# Side-chain substitutions in a nanobody against a Pseudomonas DUF7683 protein

The starting design was a 120-residue nanobody (VHH) modelled against a DUF7683 domain-containing protein from Pseudomonas, possibly just one domain of it. All structures and outcomes here were computed, and none was measured in an experiment.

Target: MTVFRAGKAPLKFEIHGAPTNSDDAVFETKLPTLTTEMLMPIMDWQSEADAVHSYLLTQEQASAIERLTAIPLPKDLELYISCHC

Starting nanobody: QVQLQESGGGLVQPGGSLRLSCTASESLPPGYVMGWYRQISGKERELVARINGGGSTIDYSDSVKGRFTITRDNTKNTVYLQMNSLKRGDTAVYYCNALQLIRFKKDKIWGQGTQVTVSS

Computed backbone of the complex, before any changes:
């Protein structure tokens, strides 16, 4: 499906973490206070349409998200942020 | 199954340039991170560069930063690695990779690899 959904329900975000040496995620957290607007400068997104993809976080991005949400994130996993609905 | 095909490898003198291409056999889902890895003979495969689905670069290994550039053209299902100022230490098989995390599991696609040899 190439059509982006035009509805304006707020996106909800979550992070999954997987070890470098494993294909299985072993960490999940939902980030209910995190908004697309807060993520725009952290992720360097050009528009809200970018928010619907999955992204591997850098350490700097993960630290910024920790500061905004007060939710600790593991330092030893590859962390992926995505929206969920 | 989506397949990745690398091209552009070859023999080049030190200081030279090569451009690698990696084309997917069909459009990849938007959540795939694409990247280049390399395996220097006798060593483990190592990261070279990664790029997100939206076209933003994620990272470069320190050994290639400033010399290599990863780019992505989603209209052609292709990712590129521009390699400038090549050194003998860049000699390796270069692999294209696409990776997405789907419901707690990494879904990985690897190409077959292309040889880059830097020698005079």
């Amino acid at each position: 499906m190439t059509v982006f959904r035009a509805g304006k329900a707020p996106l909800k975000f979550e992070i999954h973490g997987a070890p470098t040496n494993s294909d299985d995620a072993v960490f999940e957290t939902k980030l209910p206070t995190l908004t697309t607007e807060m993520l725009m400068p952290i992720m360097d997104w050009q528009s809200e349409a970018d928010a619907v993809h999955s992204y591997l976080l850098t350490q700097e991005q993960a630290s910024a998200i920790e500061r905004l949400t007060a939710i600790p994130l593991p330092k030893d996993l590859e962390l992926y942020i995505s929206c969920h609905c | 199954q989506v397949q990745l095909q690398e091209s552009g490898g070859g023999l080049v003198q030190p200081g030279g340039s090569l451009r690698l291409s990696c084309t997917a056999s069909e459009s990849l889902p938007p959540g795939y991170v694409m990247g280049w890895y390399r395996q220097i003979s006798g060593k483990e495969r190592e990261l070279v560069a990664r790029i997100n689905g939206g076209g933003s670069t994620i990272d470069y290994s320190d050994s290639v930063k400033g010399r290599f550039t990863i780019t992505r053209d989603n209209t052609k299902n292709t990712v590129y690695l521009q390699m400038n100022s090549l050194k003998r230490g860049d000699t390796a098989v270069y692999y294209c990779n696409a990776l997405q995390l789907i419901r707690f599991k990494k879904d990985k696609i690897w190409g077959q690899g292309t040889q880059v040899t830097v020698s005079s």

With each chain numbered sequentially, rather than by an antibody scheme, the nanobody's CDR3 lay across the target's strand residues His16 and Tyr80 and the acidic loop holding Asp23 and Asp24. CDR2 met the target's Tyr55, Leu56 and Glu78, while CDR1 touched its His53. Each trial was built on and compared with the current lead, initially this design.

## Trial 1: Pro30 to Thr and Asn52 to Val

The nanobody's Pro30, in CDR1, rested against the target's His53, and Asn52, in CDR2, against its Tyr55. Changing them to Thr and Val gave a poorer predicted binder. The variant could not be placed reliably, and neither substitution can be blamed individually.

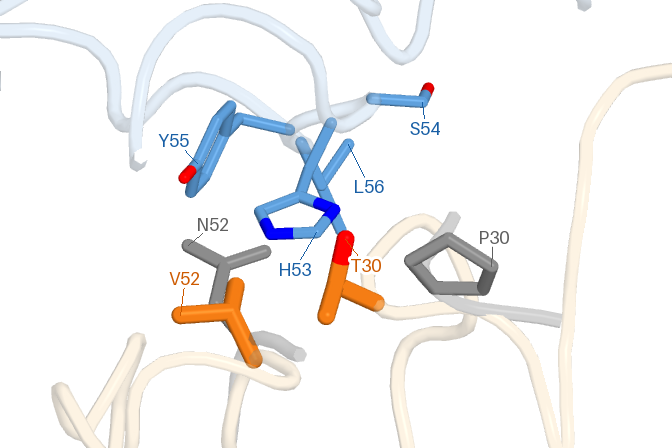
Pro30 to Thr and Asn52 to Val, overlaid on the earlier pose near target His53 and Tyr55, with old side chains gray, new ones orange and target residues blue. Each close-up shows one of several predicted models, with close polar atoms joined by dashes; the text follows the consensus of the predictions, so the two can differ.

## Trial 2: Gly31 to Arg

Gly31 in CDR1 only grazed the target's His53 and Ser54. With Arg there, predicted affinity decreased, and the binding mode became uncertain. A long side chain may not fit, or the loop may need glycine's flexibility.

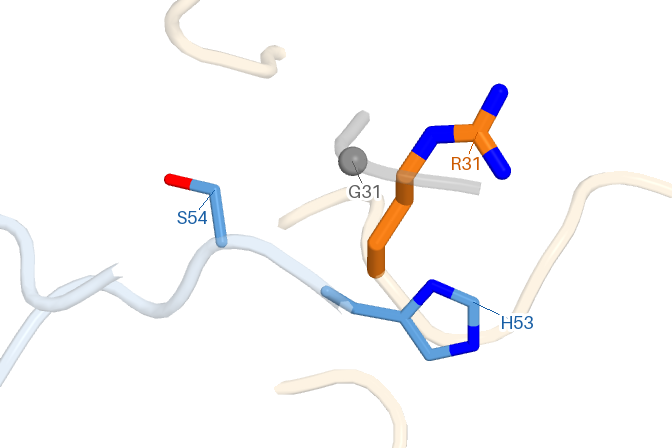
Gly31 to Arg beside target His53 and Ser54.

## Trial 3: Thr57 to Pro

Thr57 in CDR2 had no consistent contact with the target. Replacing it with Pro left predicted affinity about the same, and Thr stayed. The proline only brushed the target's Thr58, suggesting a peripheral position.

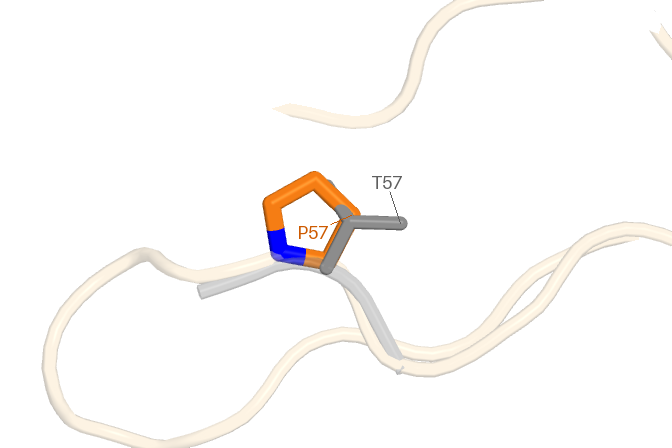
Thr57 to Pro, with the old binder overlaid on the new pose and no target residue near enough to draw.

## Trial 4: Phe104 to His

Phe104 in CDR3 lay against the target's His16, Ala25 and Glu28, and formed a backbone-to-backbone hydrogen bond with Ala25. The His variant was a comparable predicted binder and was not kept. His104 retained the backbone bond and both touched and hydrogen-bonded to His16, while the nanobody's Lys106 gained contact with target Tyr80. These gains may have merely offset the lost ring contacts.

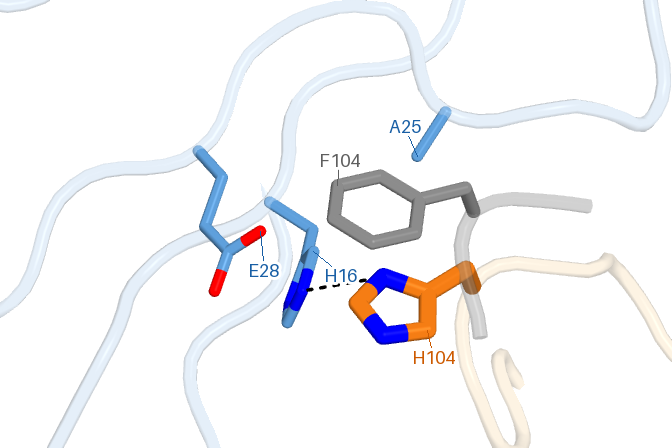
Phe104 to His among target His16, Ala25 and Glu28.

## Trial 5: Phe104 to Tyr

Tyr added a hydroxyl to the same ring that lay against the target's His16, Ala25 and Glu28. The substitution was computed to be roughly neutral, so Phe remained. Tyr104 still touched His16 and Glu28 and held the backbone bond to Ala25, with no apparent benefit from the hydroxyl.

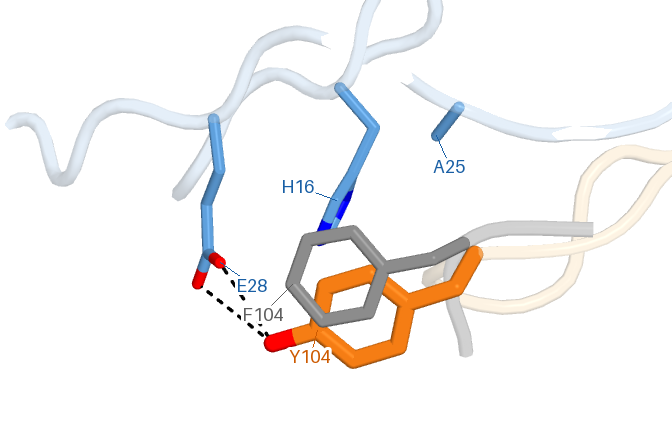
Phe104 to Tyr with target His16, Ala25 and Glu28.

## Trial 6: Arg50 to Ser

Arg50 in CDR2 leaned on the target's Leu56 and formed a salt bridge with its Glu78. Shortening it to Ser was computed to be unfavorable. No dependable pose emerged, plausibly because serine has neither the reach nor the charge to pair with Glu78.

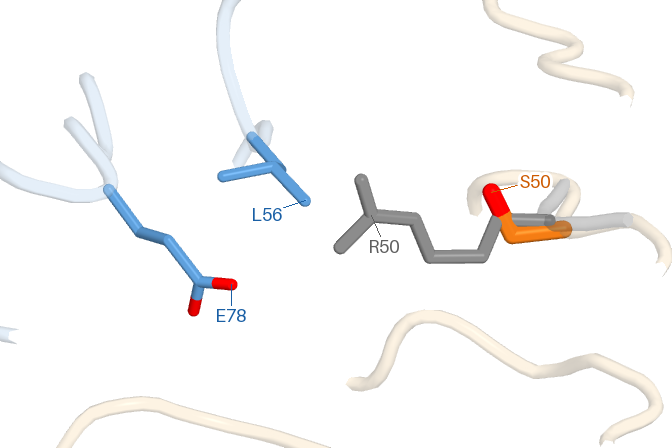
Arg50 to Ser, overlaid on the earlier pose near target Leu56 and Glu78.

## Trial 7: Leu101 to Ser

Leu101 in CDR3 sat against the target's His16 and Tyr80. Predicted affinity fell when it became Ser. The model could not settle on a placement, and a small polar residue would probably leave those rings poorly covered.

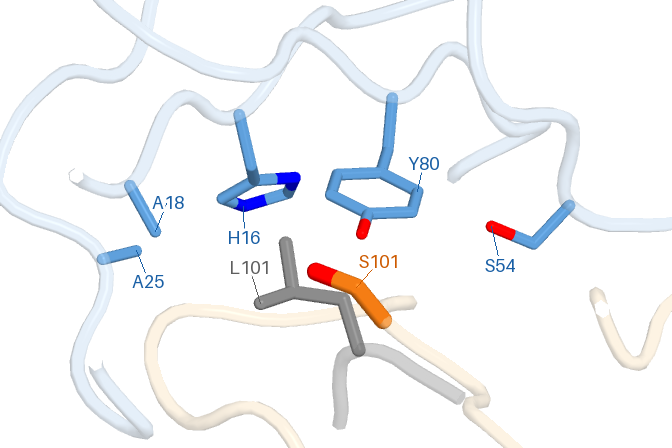
Leu101 to Ser near target His16, Ala25 and Tyr80.

## Trial 8: Phe104 to Gly

Gly removed the nanobody side chain that had touched the target's His16, Ala25 and Glu28. The result was a better predicted binder, which became the current lead. Only the backbone hydrogen bond to Ala25 remained at this position. The contacts do not explain the gain, though glycine may let the loop sit with less strain.

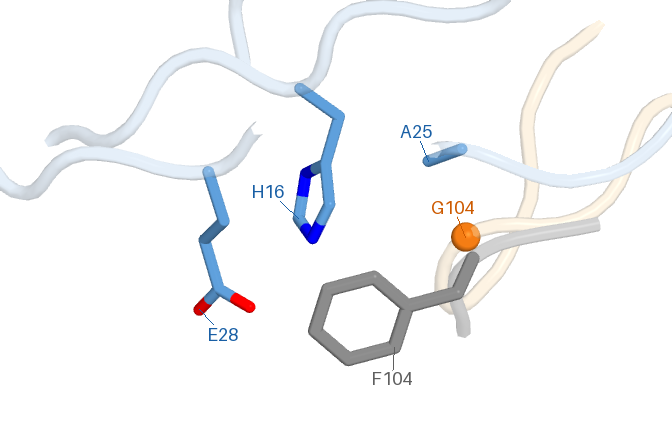
Phe104 to Gly beside target His16, Ala25 and Glu28.

## Trial 9: Lys108 to Phe

Lys108 in CDR3 formed a salt bridge with the target's Asp23. Exchanging it for Phe sharply decreased predicted affinity and left the pose unresolved. A nonpolar ring with no hydrogen-bond donor is probably a poor neighbor for that carboxylate.

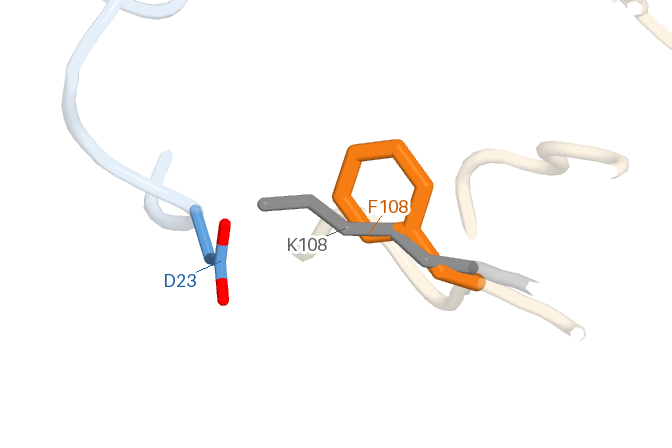
Lys108 to Phe next to target Asp23.

## Trial 10: Gly104 to Glu and Lys106 to Ile

In CDR3, Gly104 held the backbone bond to target Ala25. Lys106 hydrogen-bonded to the target's backbone at Pro19, Ser22 and Asp23, lay against Asp23 and Tyr80, and formed a salt bridge with Glu78. Introducing Glu and Ile together produced a much poorer predicted binder, with no trustworthy pose. Ile cannot reproduce lysine's polar side-chain contacts, and Glu adds negative charge near an acidic surface, so either or both could be responsible.

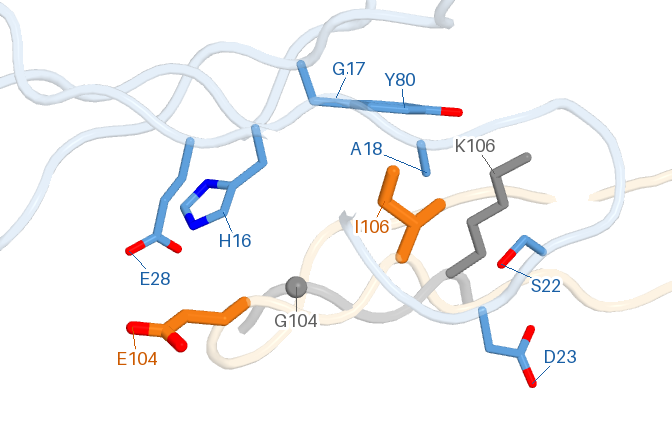
Gly104 to Glu and Lys106 to Ile near target His16, Asp23, Glu28 and Tyr80.

## Trial 11: Leu99 to Lys

Leu99 in CDR3 rested on the target's Tyr80. Lys at this position was computed to be unfavorable. It formed a salt bridge with target Asp23 but gave up Tyr80, suggesting that the hydrophobic contact was worth more than another charge pair.

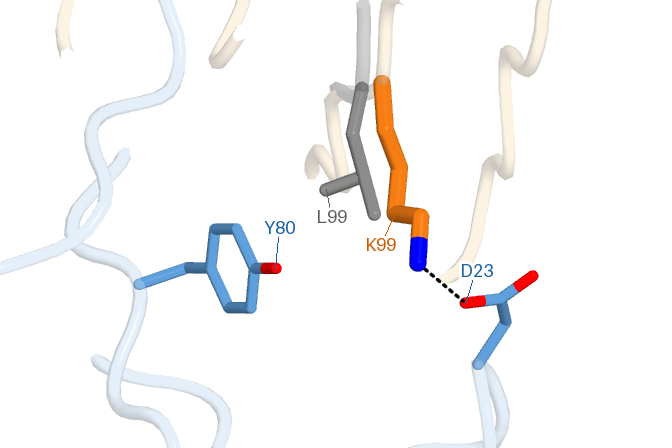
Leu99 to Lys with target Asp23 and Tyr80.

## Trial 12: Leu101 to Phe and Lys105 to Arg

In CDR3, Leu101 touched the target's His16 and Tyr80 and made a backbone hydrogen bond to its Ser54, while Lys105 paired with its Asp24. With Phe and Arg in their places, predicted affinity increased, and both were carried forward.

Phe101 kept leucine's contacts and also reached Ala25. Arg105 lay along Asp23 and Asp24, forming salt bridges with both, and the nanobody's Lys106 gained a hydrogen bond to the backbone of target Thr20. The larger ring and broader charged group may both fit better, but their contributions were not separated.

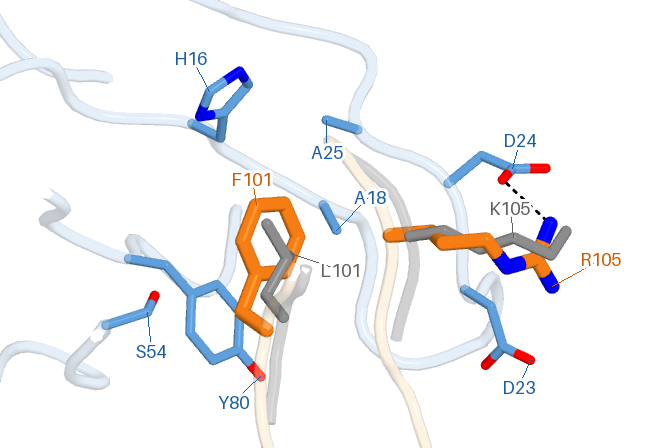
Leu101 to Phe and Lys105 to Arg among target His16, Asp23, Asp24, Ala25 and Tyr80.

## Trial 13: Leu99 to Gly

Gly stripped away the CDR3 side chain resting on the target's Tyr80. This was computed to be strongly unfavorable. Gly99 made no lasting target contact. As with Lys, uncovering Tyr80 was a likely cost, and glycine may also have loosened the base of the loop.

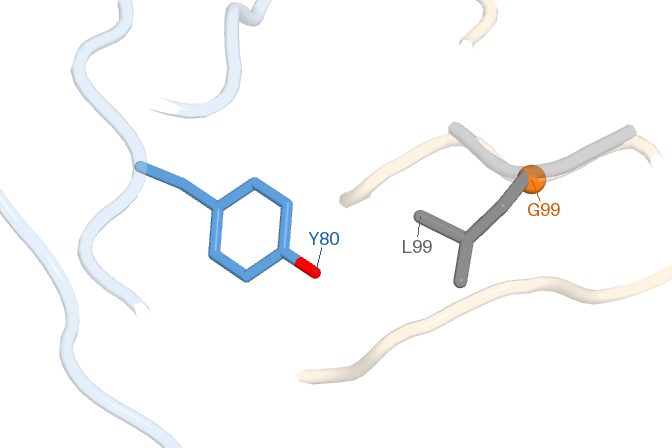
Leu99 to Gly beside target Tyr80.

## Trial 14: Gly54 to Arg

The nanobody's Gly54, in CDR2, had no regular partner on the target. Arg there made a better predicted binder and joined the current lead. It hydrogen-bonded to the backbone of target Asp44, so its length probably extended the interface to a previously unused loop.

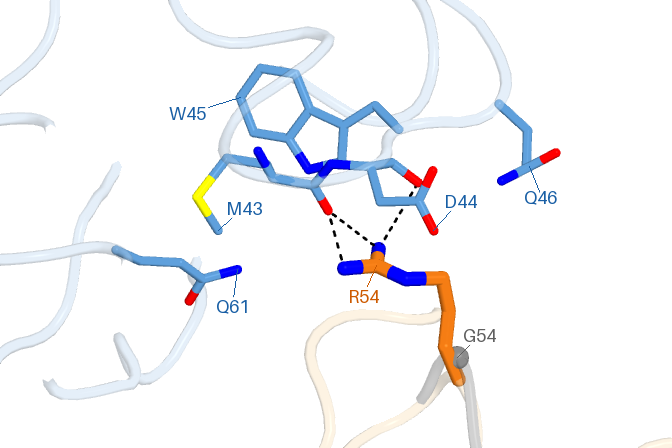
Gly54 to Arg near target Asp44, Trp45 and Gln46.

## Trial 15: Arg50 to His

In the current lead, Arg50 still formed its salt bridge with the target's Glu78. Predicted affinity decreased with His. His50 touched target Leu56 but lost the bridge, and the nanobody's Pro29 lost contact with target His53. Like Ser, His is shorter than Arg and largely uncharged, which points to the Glu78 pairing as this position's main job.

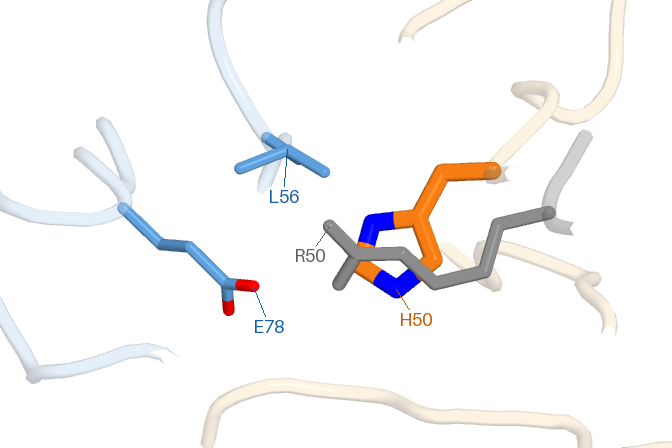
Arg50 to His with target Leu56 and Glu78.

## Trial 16: Gly104 to Leu

Leu put a side chain back on Gly104, whose only contact was the backbone bond to target Ala25. The variant was a poorer predicted binder. Leu104 kept that bond and touched target His16, but the nanobody's Pro29 lost target His53. Since Phe, His and Tyr had also fallen short of Gly, bulk here may subtly disturb how the nanobody sits.

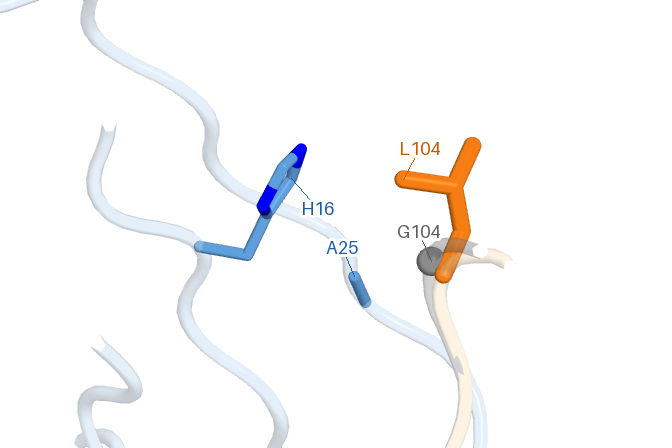
Gly104 to Leu beside target His16 and Ala25.

## Trial 17: Lys108 to His

His replaced the CDR3 lysine that formed a salt bridge with the target's Asp23. The substitution was computed to be favorable and was kept. His108 hydrogen-bonded to Asp23 instead. Given the Phe result, a polar partner for Asp23 seems to matter more than a full charge, although the contacts do not show why His surpassed Lys.

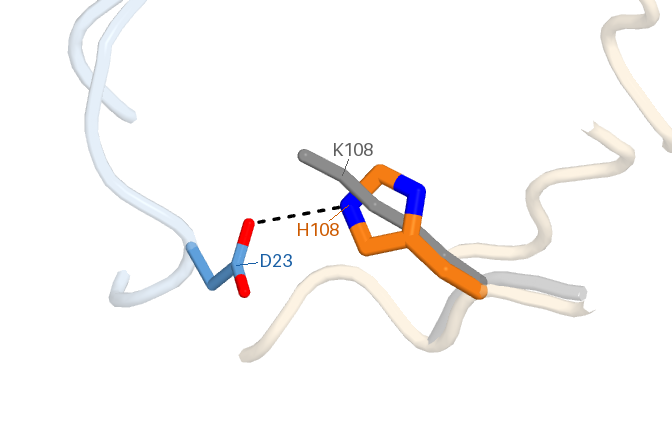
Lys108 to His next to target Asp23.

## Trial 18: Arg105 to Pro

Arg105 lay along the target's Asp23 and Asp24, and in the current lead its salt bridge was with Asp24. Pro caused a large decrease in predicted affinity.

Pro105 scarcely reached Asp23. The nanobody also lost the Gly104 bond to target Ala25, the Lys106 bond to Thr20 and the Ile58 contact with Leu56, although its Arg103 gained contact with target His84. Proline probably distorted CDR3 as well as removing a charge.

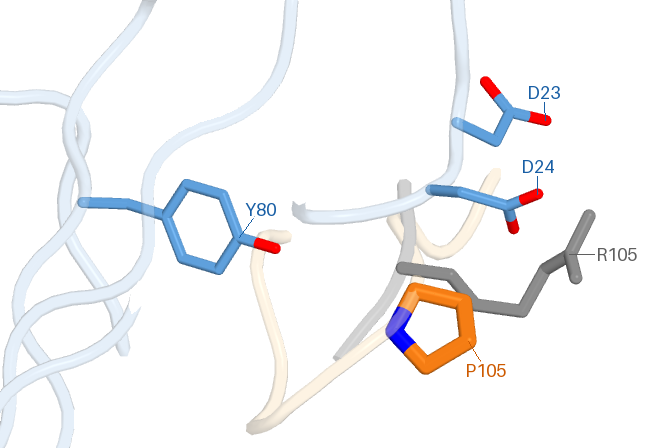
Arg105 to Pro near target Asp23, Asp24 and Tyr80.

## Trial 19: Phe101 to Leu and Arg105 to Lys

These substitutions restored the starting residues. Phe101 had covered the target's His16, Ala25 and Tyr80, and Arg105 had lain along its Asp23 and Asp24. Reverting both gave a poorer predicted binder, so Phe and Arg stayed.

Leu101 kept His16, Tyr80 and the backbone bond to target Ser54 but lost Ala25. Lys105 retained only the Asp24 salt bridge, and the nanobody's Leu99 lost contact with Tyr80. This supported the Phe and Arg pair without showing which mattered more.

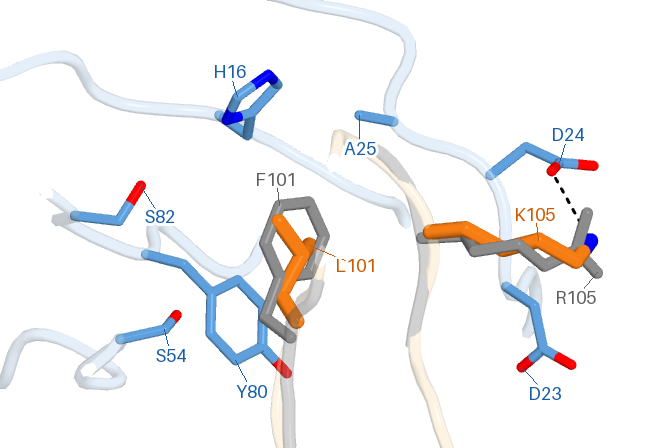
Phe101 to Leu and Arg105 to Lys among target His16, Asp23, Asp24, Ala25 and Tyr80.

## The resulting design

The best design came from trial 17 and carried Gly54 to Arg, Leu101 to Phe, Phe104 to Gly, Lys105 to Arg and Lys108 to His. It was a far better predicted binder than the start, with a confidently modelled interface in which Arg54 also formed a salt bridge with target Asp44.

Final nanobody: QVQLQESGGGLVQPGGSLRLSCTASESLPPGYVMGWYRQISGKERELVARINGRGSTIDYSDSVKGRFTITRDNTKNTVYLQMNSLKRGDTAVYYCNALQFIRGRKDHIWGQGTQVTVSS

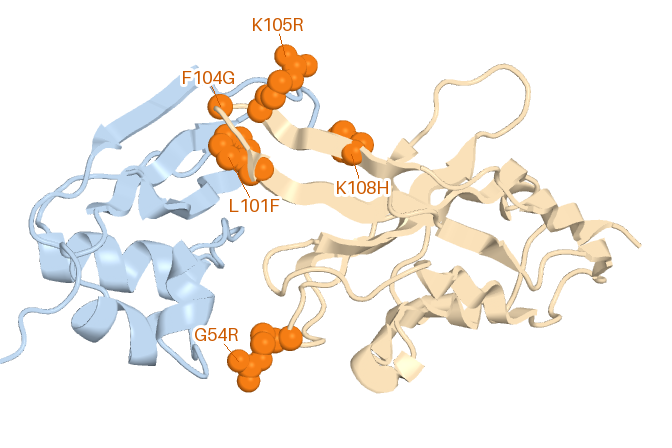
The whole final complex, with the target pale blue, the nanobody pale orange and side chains that differ from the start as orange spheres.

## What this target wants from a binder

The predictions favor hydrophobic cover for the target's His16 and Tyr80, supplied by the nanobody's Leu99 and Phe101. Around it, they favor long basic side chains: Arg50 and Lys106 for target Glu78, Arg105 for Asp24, and Arg54 for Asp44. Lys106 also ties into the backbone of the target's Pro19 to Asp23 loop, though it was never changed alone, and Phe101 and Arg105 were only assessed as a pair.

Nanobody position 108 did best with His donating a hydrogen bond to target Asp23, and position 104 with Gly, binding Ala25 through backbone alone. Pro29, Pro30, Val33 and Ile58 completed the modelled interface along the target's His53 to Leu56 loop.

The predictions argue against small or charged replacements for nanobody Leu99, Ser at 101, shortening Arg50, bulk at 104, Pro at 105 and a nonpolar ring at 108. Positive charge was not favored everywhere despite the acidic surface, since Arg31 and Lys99 both lowered predicted affinity.